# Nanobody variants against a DRBM domain-containing protein from Gymnopus androsaceus

The binder, a nanobody, covered a β-sheet surface on the target, a DRBM domain-containing protein from Gymnopus androsaceus JB14. This surface mixed polar side chains with exposed aromatic and aliphatic ones. All structures and binding effects were computed rather than measured.

Target sequence: MAEHPRTALNNWSARTGKNIFYQEQRFGPQHAEVWIVKVYVDGEQYGAGQATRKETAKEAAAIQAVNVLRNYGHQV

Starting nanobody: QVQLVESGGGLVQAGGSLRLSCAASGFTSGLIIMYWYRQAPGKEREWVAAIQSEFGLIRYADSVKGRFTISRDNAKNTVYLQMNSLKPEDTAVYYCNVHVVDLSGTEYDYWGQGTQVTVSA

The predicted pose of the binder on its target:
Amino acid sequence: MAEHPRTALNNWSARTGKNIFYQEQRFGPQHAEVWIVKVYVDGEQYGAGQATRKETAKEAAAIQAVNVLRNYGHQV
Amino acid sequence: QVQLVESGGGLVQAGGSLRLSCAASGFTSGLIIMYWYRQAPGKEREWVAAIQSEFGLIRYADSVKGRFTISRDNAKNTVYLQMNSLKPEDTAVYYCNVHVVDLSGTEYDYWGQGTQVTVSA
């Protein structure tokens, strides 16, 4: 069963004590804005995403972070 | 402290080219958008181009599309504006502007002092 990637990061953070932080920026005018989101694990960037909606950009960033953590051998 | 230094302005004949540079220093992290603005005598300042650091997203004002190209050298923390097919109406002081979102989510806005571009007929 695949959980939502942000939920997976939150659960992993709770289990390991690692800190997860989302940094957000908006680019462009309100009618054509793009959201950029970075995900940090203990202050180091593990993912980034972009989308026209903030929550979608956060999910894209979280997907990258989950993939990086799994490649390093973590049970995310 | 953040510092922005524009350079590369000058006098050029219509149809000519110039390359502007904006060297940025004093910040090390964050989400960054670097802008070029311009202001002609007696006119309001207008946006010209923007580039976003993480994904390299780029946008241009309609008046310069196809003639101007913005780019960034991450190693030098420098943004360029290549201006081709210049017209007398491009005459203005060009300003570099940087918008930063830091790790706490706080937004900062920094301006350079400007560089003059003069395009003669």

Residues were numbered sequentially along each chain, with no antibody numbering scheme. Every change was made in the binder, and each variant was compared with the working design, the best found up to that point.

## CDR1 and CDR3 along the polar strand

The first variant changed Leu31 to Met, Ile33 to Val, Ile51 to Val and His99 to Asn. On the target, Leu31 had lain against Gln23, Glu24, Gln25, Ile36 and Lys38, and Ile33 against Gln25 and Phe27. His99 had grazed Gln25, and Ile51 had no lasting contact. Predicted affinity improved, and this became the working design.

Met31 and Val33 kept their predecessors' contacts, Val51 brushed Phe27, and Asn99 hydrogen-bonded to Gln25 through both backbone and side chain. The binder's Tyr35 and Trp47 also reached the target's Gly28 and Pro29. Amide pairing with Gln25 may have helped, but no change was tested alone.

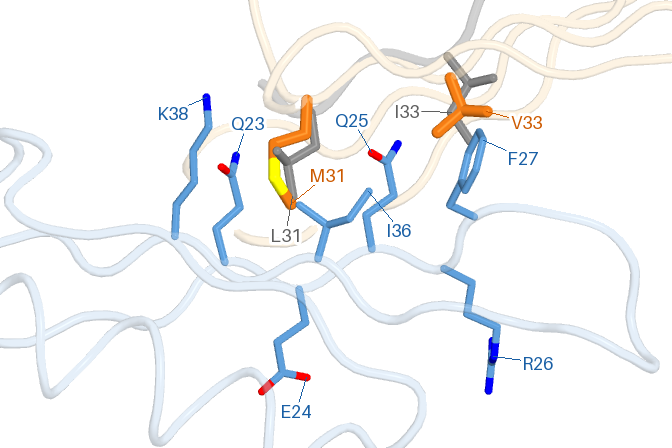
Leu31 to Met and Ile33 to Val near target Gln23, Gln25 and Phe27, with old side chains gray, new ones orange and target residues blue. Throughout, dashed lines are the polar contacts of just the one model drawn; some don't hold up in repeat predictions, and the text doesn't count them.

Met31 to Lys, Val33 to Ile, Asn99 to Asp and Leu103 to Gly altered three neighbors of the target's Gln25 and the contact with its Tyr40. Carrying these changes, the binder was predicted to bind far worse than the working design. No reliable pose emerged. Lys31 may have been repelled by the target's Lys38, and glycine left no side chain to meet Tyr40.

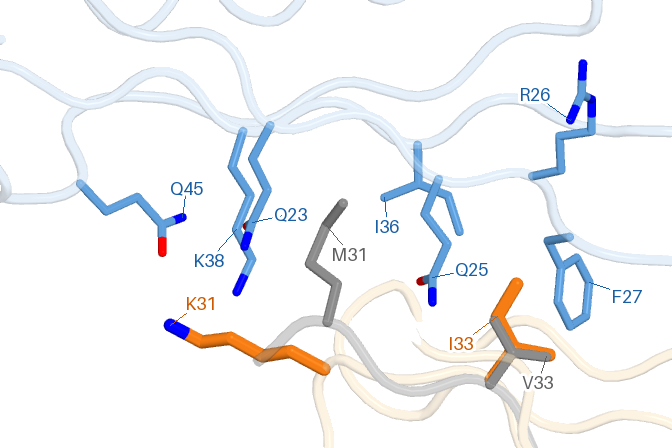
Met31 to Lys and Val33 to Ile, overlaid on the earlier pose near target Gln25, Phe27 and Lys38.

Val101 to Leu enlarged a CDR3 residue that rested on the target's Gln23 and Gln25, with a backbone hydrogen bond to Gln23. Following this change, the modelled complex showed severely impaired binding. Its pose was uncertain. Valine favors an extended backbone, and the longer leucine may have disturbed pairing with the target strand.

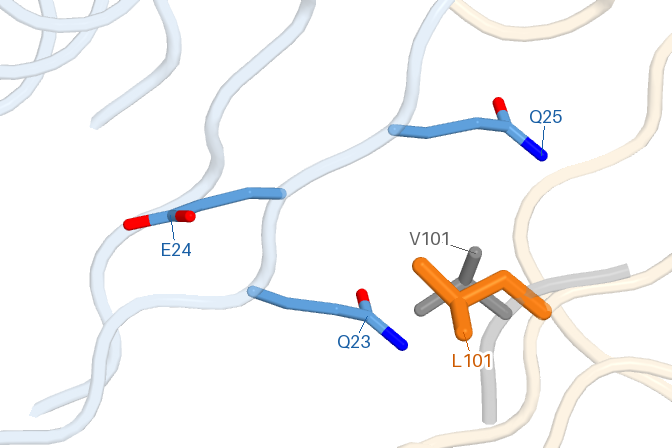
Val101 to Leu beside target Gln23, Glu24 and Gln25.

## CDR2 and CDR1 around the target's Phe27

Leu57 to Ile reshaped a side chain lying against the target's Phe27 and Gln50. In its presence, predicted binding appeared diminished. The binder could not be placed with confidence. Both residues are hydrophobic and equal in size, so the position of the branch probably mattered.

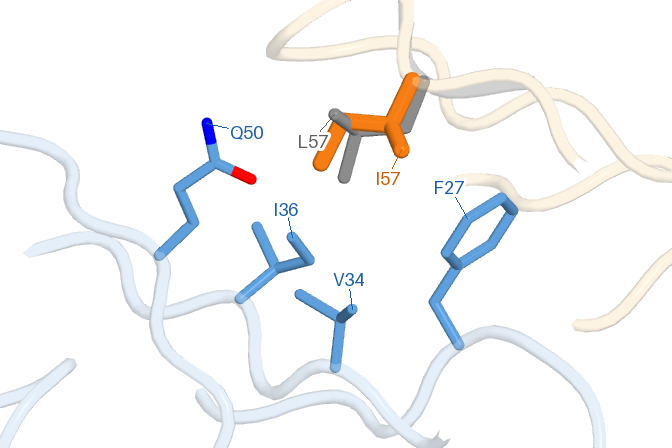
Leu57 to Ile among target Phe27, Val34, Ile36 and Gln50.

Ser53 to Glu added a charge at a position with no lasting target contact. Predicted affinity was retained, and the working design stayed unchanged. Glu53 also stayed clear of the target, which probably explained the tolerance, although the binder's Glu54 lost a hydrogen bond to the target's Gln45.

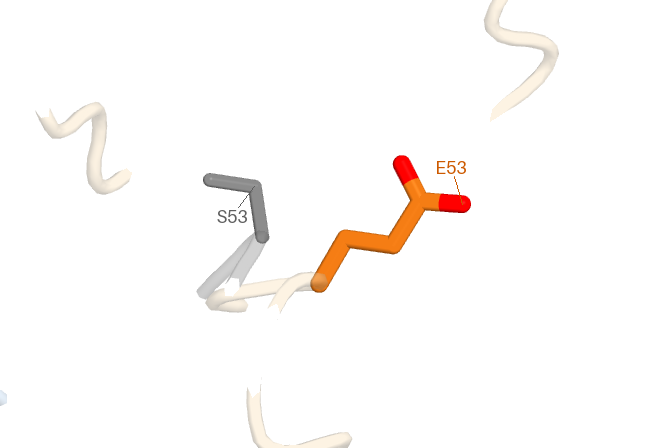
Ser53 to Glu, with no target residue close enough to draw.

Tyr35 to Lys replaced a ring that sat against the target's Gly28 and hydrogen-bonded to its backbone. Carrying it, the binder was expected to bind much more weakly. No dependable pose was found. A flexible, charged chain was probably a poor substitute for a flat ring holding a hydroxyl against exposed backbone.

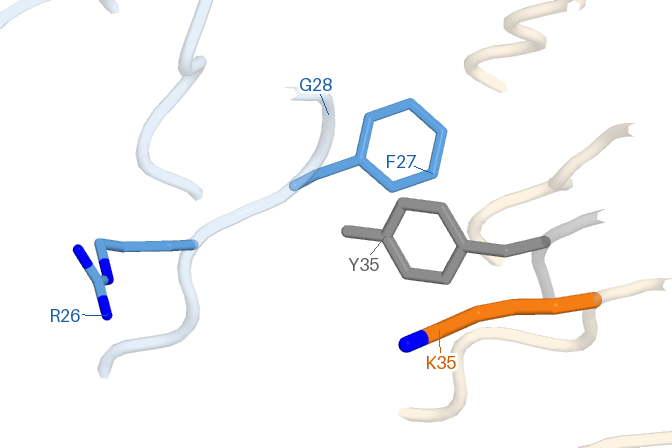
Tyr35 to Lys near target Arg26, Phe27 and Gly28.

Gln52 to Asn, Ser53 to Glu and Ile58 to Phe were combined next. Gln52 had touched the target's Phe27 and Ile36, Ile58 had skimmed Phe27, and Ser53 had stood clear. Following these changes, the complex showed greatly improved predicted binding, and the variant became the working design.

Asn52 contacted only Phe27, Phe58 still skimmed it, and Glu53 remained free. The binder's Phe55 gained contact with the target's Lys38 and left Gly49, while its Glu54 lost packing against Lys38 and the bond to Gln45. Glu53 had been neutral alone, so the other changes or the combination may have settled CDR2 more favorably. The contacts did not explain the size of the gain.

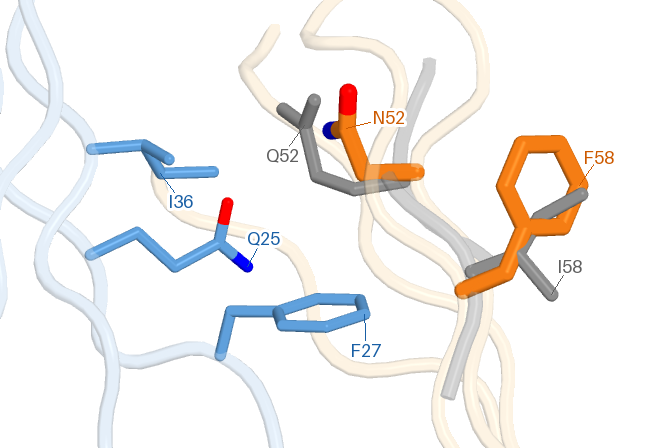
Gln52 to Asn and Ile58 to Phe near target Gln25, Phe27 and Ile36.

## The CDR2 tip over the target's Ile36 and Lys38

Another variant changed Glu54 to Tyr, Phe55 to Ala, Leu57 to Val and Asp102 to Asn. On the target, Glu54 had formed a salt bridge with Lys38, and Phe55 had covered Ile36, Lys38, Ala48 and Gln50. Leu57 had met Phe27, Val34 and Gln50, and Asp102 had made a backbone hydrogen bond to Gln23. With these changes present, modelled binding appeared sharply diminished. The pose was unresolved, plausibly because a charge pair and much hydrophobic surface were removed together.

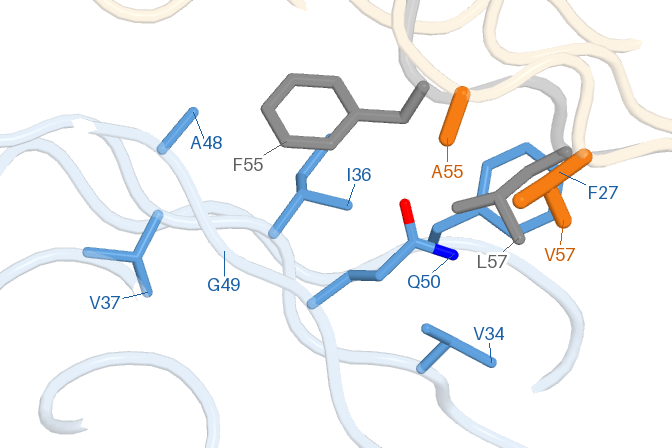
Phe55 to Ala and Leu57 to Val, overlaid on the earlier pose near target Phe27, Ile36, Ala48 and Gln50.

Phe55 to Leu, made alone, replaced the ring over that same patch. Predicted affinity fell steeply. Leu55 reached only the target's Ile36, and the binder's Met31 lost the target's Glu24. Hydrophobicity alone seemed insufficient, as the patch probably needed a broad, flat ring.

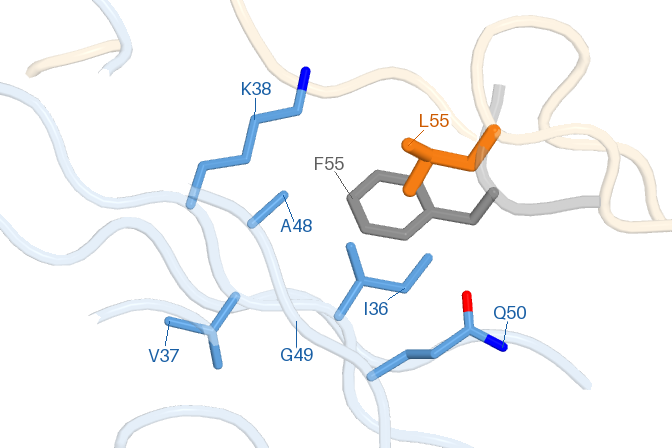
Phe55 to Leu near target Ile36, Lys38, Ala48 and Gln50.

Glu54 to Gly, Leu57 to Thr, Arg59 to His and Gly105 to Gln were then introduced. Glu54 had paired with the target's Lys38, Leu57 and Arg59 had both lain against Phe27, and Gly105 had grazed Phe21. Carrying this set, the binder was predicted to bind far worse. It had no trustworthy pose. The missing salt bridge and shorter side chains around Phe27 were possible causes.

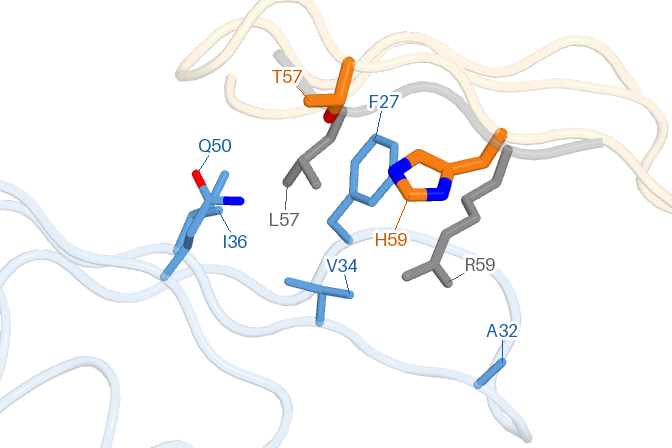
Leu57 to Thr and Arg59 to His, overlaid on the earlier pose near target Phe27, Val34 and Gln50.

## Loop positions near the target's Gln25 and Phe27

Met31 to Leu, Val51 to Ile and Phe58 to Ile restored starting residues, alongside Ile32 to Lys. Met31 had spanned the target's Gln23 to Gln25, Ile36 and Lys38. Ile32 had brushed Gln25, and Val51 and Phe58 had brushed Phe27. Following these changes, computed binding was heavily impaired.

The replacements kept the same contacts. The binder's Phe55 lost the target's Lys38, however, while its Glu54 regained Lys38 packing and the Gln45 bond. CDR2 may have slipped back toward its earlier arrangement, though the contacts identified no single cause.

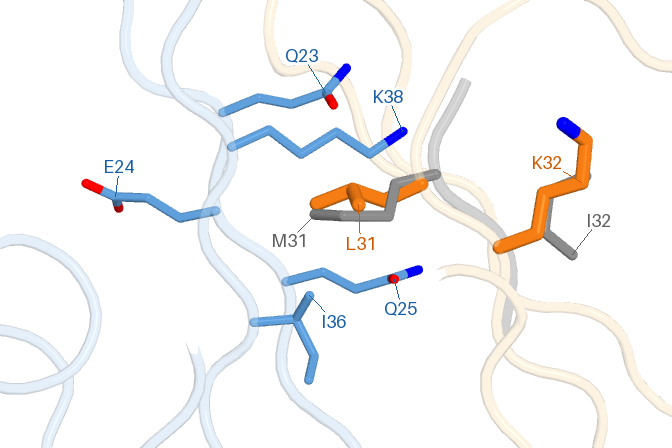
Met31 to Leu and Ile32 to Lys near target Gln23, Glu24 and Gln25.

The next variant changed Gly30 to Phe, Asn99 to Ser, Val100 to Leu and Asp102 to Glu. Asn99 and Asp102 had hydrogen-bonded to the target's Gln25 and Gln23 respectively, while Gly30 had lightly touched Gln23 and Val100 Gln25. In their presence, predicted binding appeared greatly diminished.

The binder shifted. Ser99 bonded to the target's Gly28 backbone, Leu100 met Phe27, Glu102 bonded to Gln25, and Phe30 found no steady partner. Met31 lost its backbone bond to Gln25, suggesting that the new contacts could not replace the original alignment along the strand.

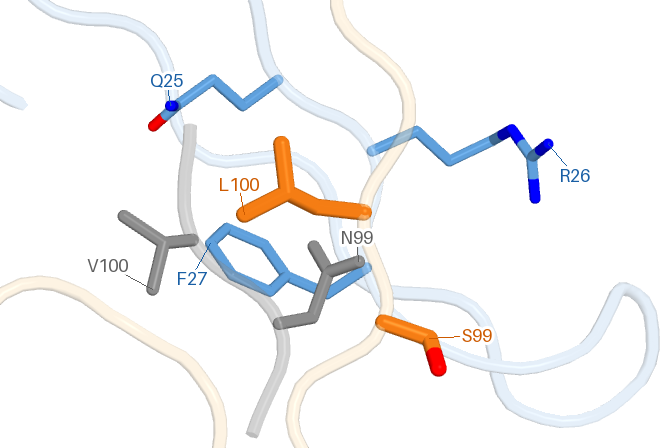
Asn99 to Ser and Val100 to Leu near target Gln25, Arg26 and Phe27, with the old binder overlaid on the new pose.

Gly30 to Arg, Leu57 to Phe, Asn99 to Tyr and Ser104 to Asn each added bulk. On the target, Gly30 had grazed Gln23 and Ser104 Phe21, while Leu57 had lain against Phe27 and Asn99 had bonded to Gln25. Predicted affinity dropped sharply. No pose was well defined, and the rings at 57 and 99 may have crowded closely fitted sites.

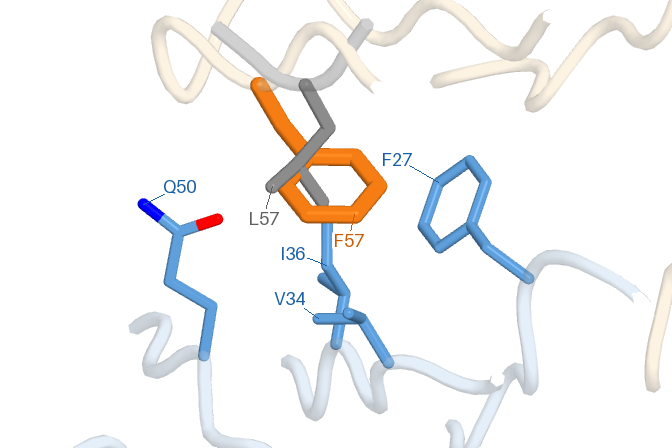
Leu57 to Phe among target Phe27, Val34, Ile36 and Gln50.

Val51 to Ile, now alone, altered a residue in marginal contact with the target's Phe27. Carrying it, the binder was predicted to bind like the working design, which was kept. Ile51 made the same faint contact, so this reversion was unlikely by itself to explain the loss when it accompanied Lys32.

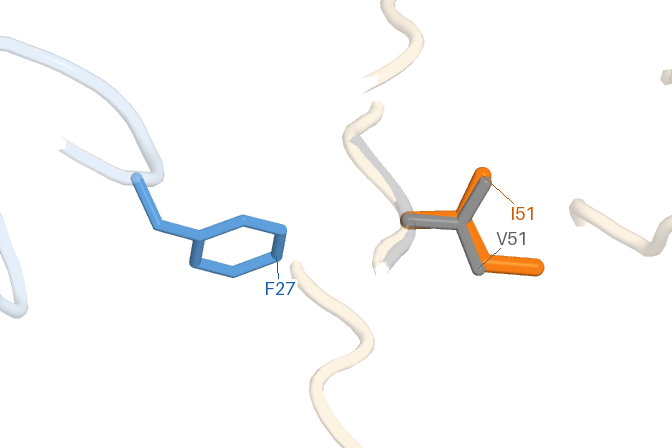
Val51 to Ile near target Phe27.

Met34 to Asp changed a CDR1 residue with no lasting target contact. Following it, the modelled complex showed improved binding, and this became the working design. Asp34 also made no contact, but the binder's Phe55 gained a backbone hydrogen bond to the target's Gln50. The effect was presumably indirect. This position usually faces the nanobody core, where a charge could compromise folding.

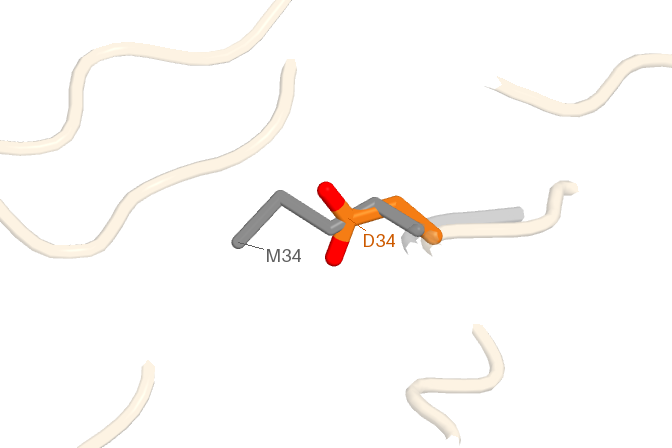
Met34 to Asp, with no target residue near enough to show.

## CDR2 across the sheet

Ile32 to Val, Asn52 to Leu, Phe55 to Arg and Asp102 to Glu were made together. On the target, Ile32 had skimmed Gln25, Asn52 had touched Phe27, Phe55 had covered the Ile36 patch, and Asp102 had bonded to Gln23. With these changes, computed binding appeared far weaker.

The pose moved. Leu52 met the target's Thr52, Glu102 brushed Ile36 and Gln50, and Val32 and Arg55 had no stable contacts. The salt bridge from Glu54 was also lost. Arginine may have been unable to anchor the loop beside the target's positive Lys38.

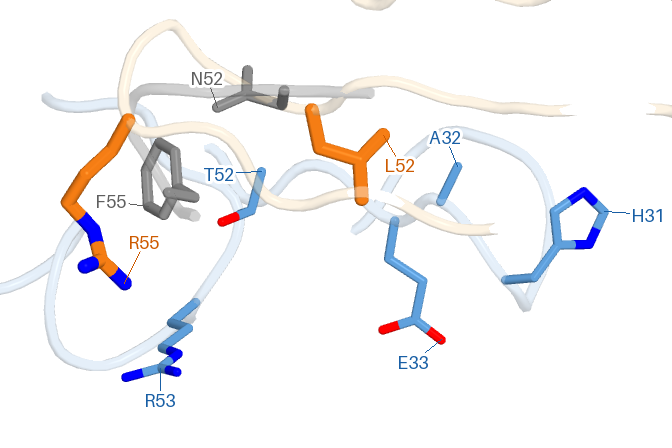
Phe55 to Arg and Asn52 to Leu near target His31, Glu33, Thr52 and Arg53, with the old binder overlaid on the new pose.

Phe55 to His, Leu57 to Asp, Phe58 to Ser and Arg59 to Phe replaced the ring over the target's Ile36 and three neighbors of its Phe27. Predicted affinity was greatly reduced. The binder had no convincing placement, possibly because polar groups at 55 and 57 suited the hydrophobic surface poorly.

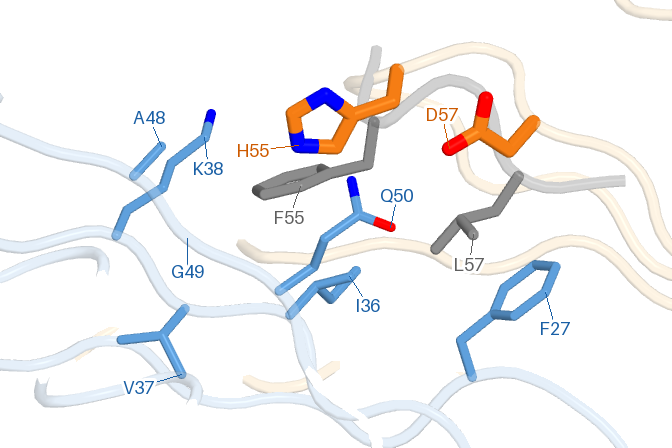
Phe55 to His and Leu57 to Asp, overlaid on the earlier pose near target Phe27, Ile36, Lys38 and Gln50.

## The interface as a whole

The best design was the Met34 to Asp variant, which also carried Met31, Val33, Val51, Asn52, Glu53, Phe58 and Asn99. It had a confidently modelled interface and was predicted to bind far better than the starting nanobody.

Final nanobody: QVQLVESGGGLVQAGGSLRLSCAASGFTSGMIVDYWYRQAPGKEREWVAAVNEEFGLFRYADSVKGRFTISRDNAKNTVYLQMNSLKPEDTAVYYCNVNVVDLSGTEYDYWGQGTQVTVSA

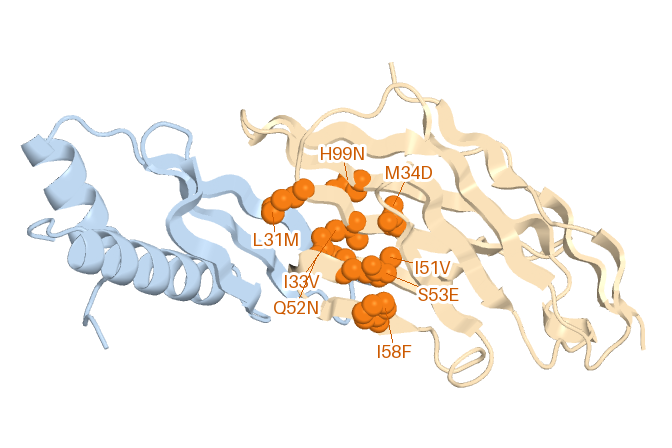
The final complex, with the target pale blue, the binder pale orange and side chains that differ from the start as orange spheres.

The predictions favored a binder that followed the target's Gln23 to Gln25 strand with backbone hydrogen bonds from Met31, Asn99, Val101 and Asp102, with a small amide at 99 and a compact, branched side chain at 101. The binder's Val33, Ala50, Asn52, Leu57 and Arg59 surrounded the target's Phe27. Its Tyr35 and Trp47 covered Gly28 and Pro29, Leu103 met Tyr40, and the acidic Glu54 paired with Lys38.

Single changes gave the clearest support for aromatic rings at binder positions 35 and 55, leucine at 57 and valine at 101, while positions 51 and 53 tolerated the substitutions tried. Support for the other interface residues came from combined changes or contacts alone. The predictions favored avoiding a smaller ring-free side chain at 55, a reshaped one at 57, extra bulk at 101, and lysine against the Gly28 loop.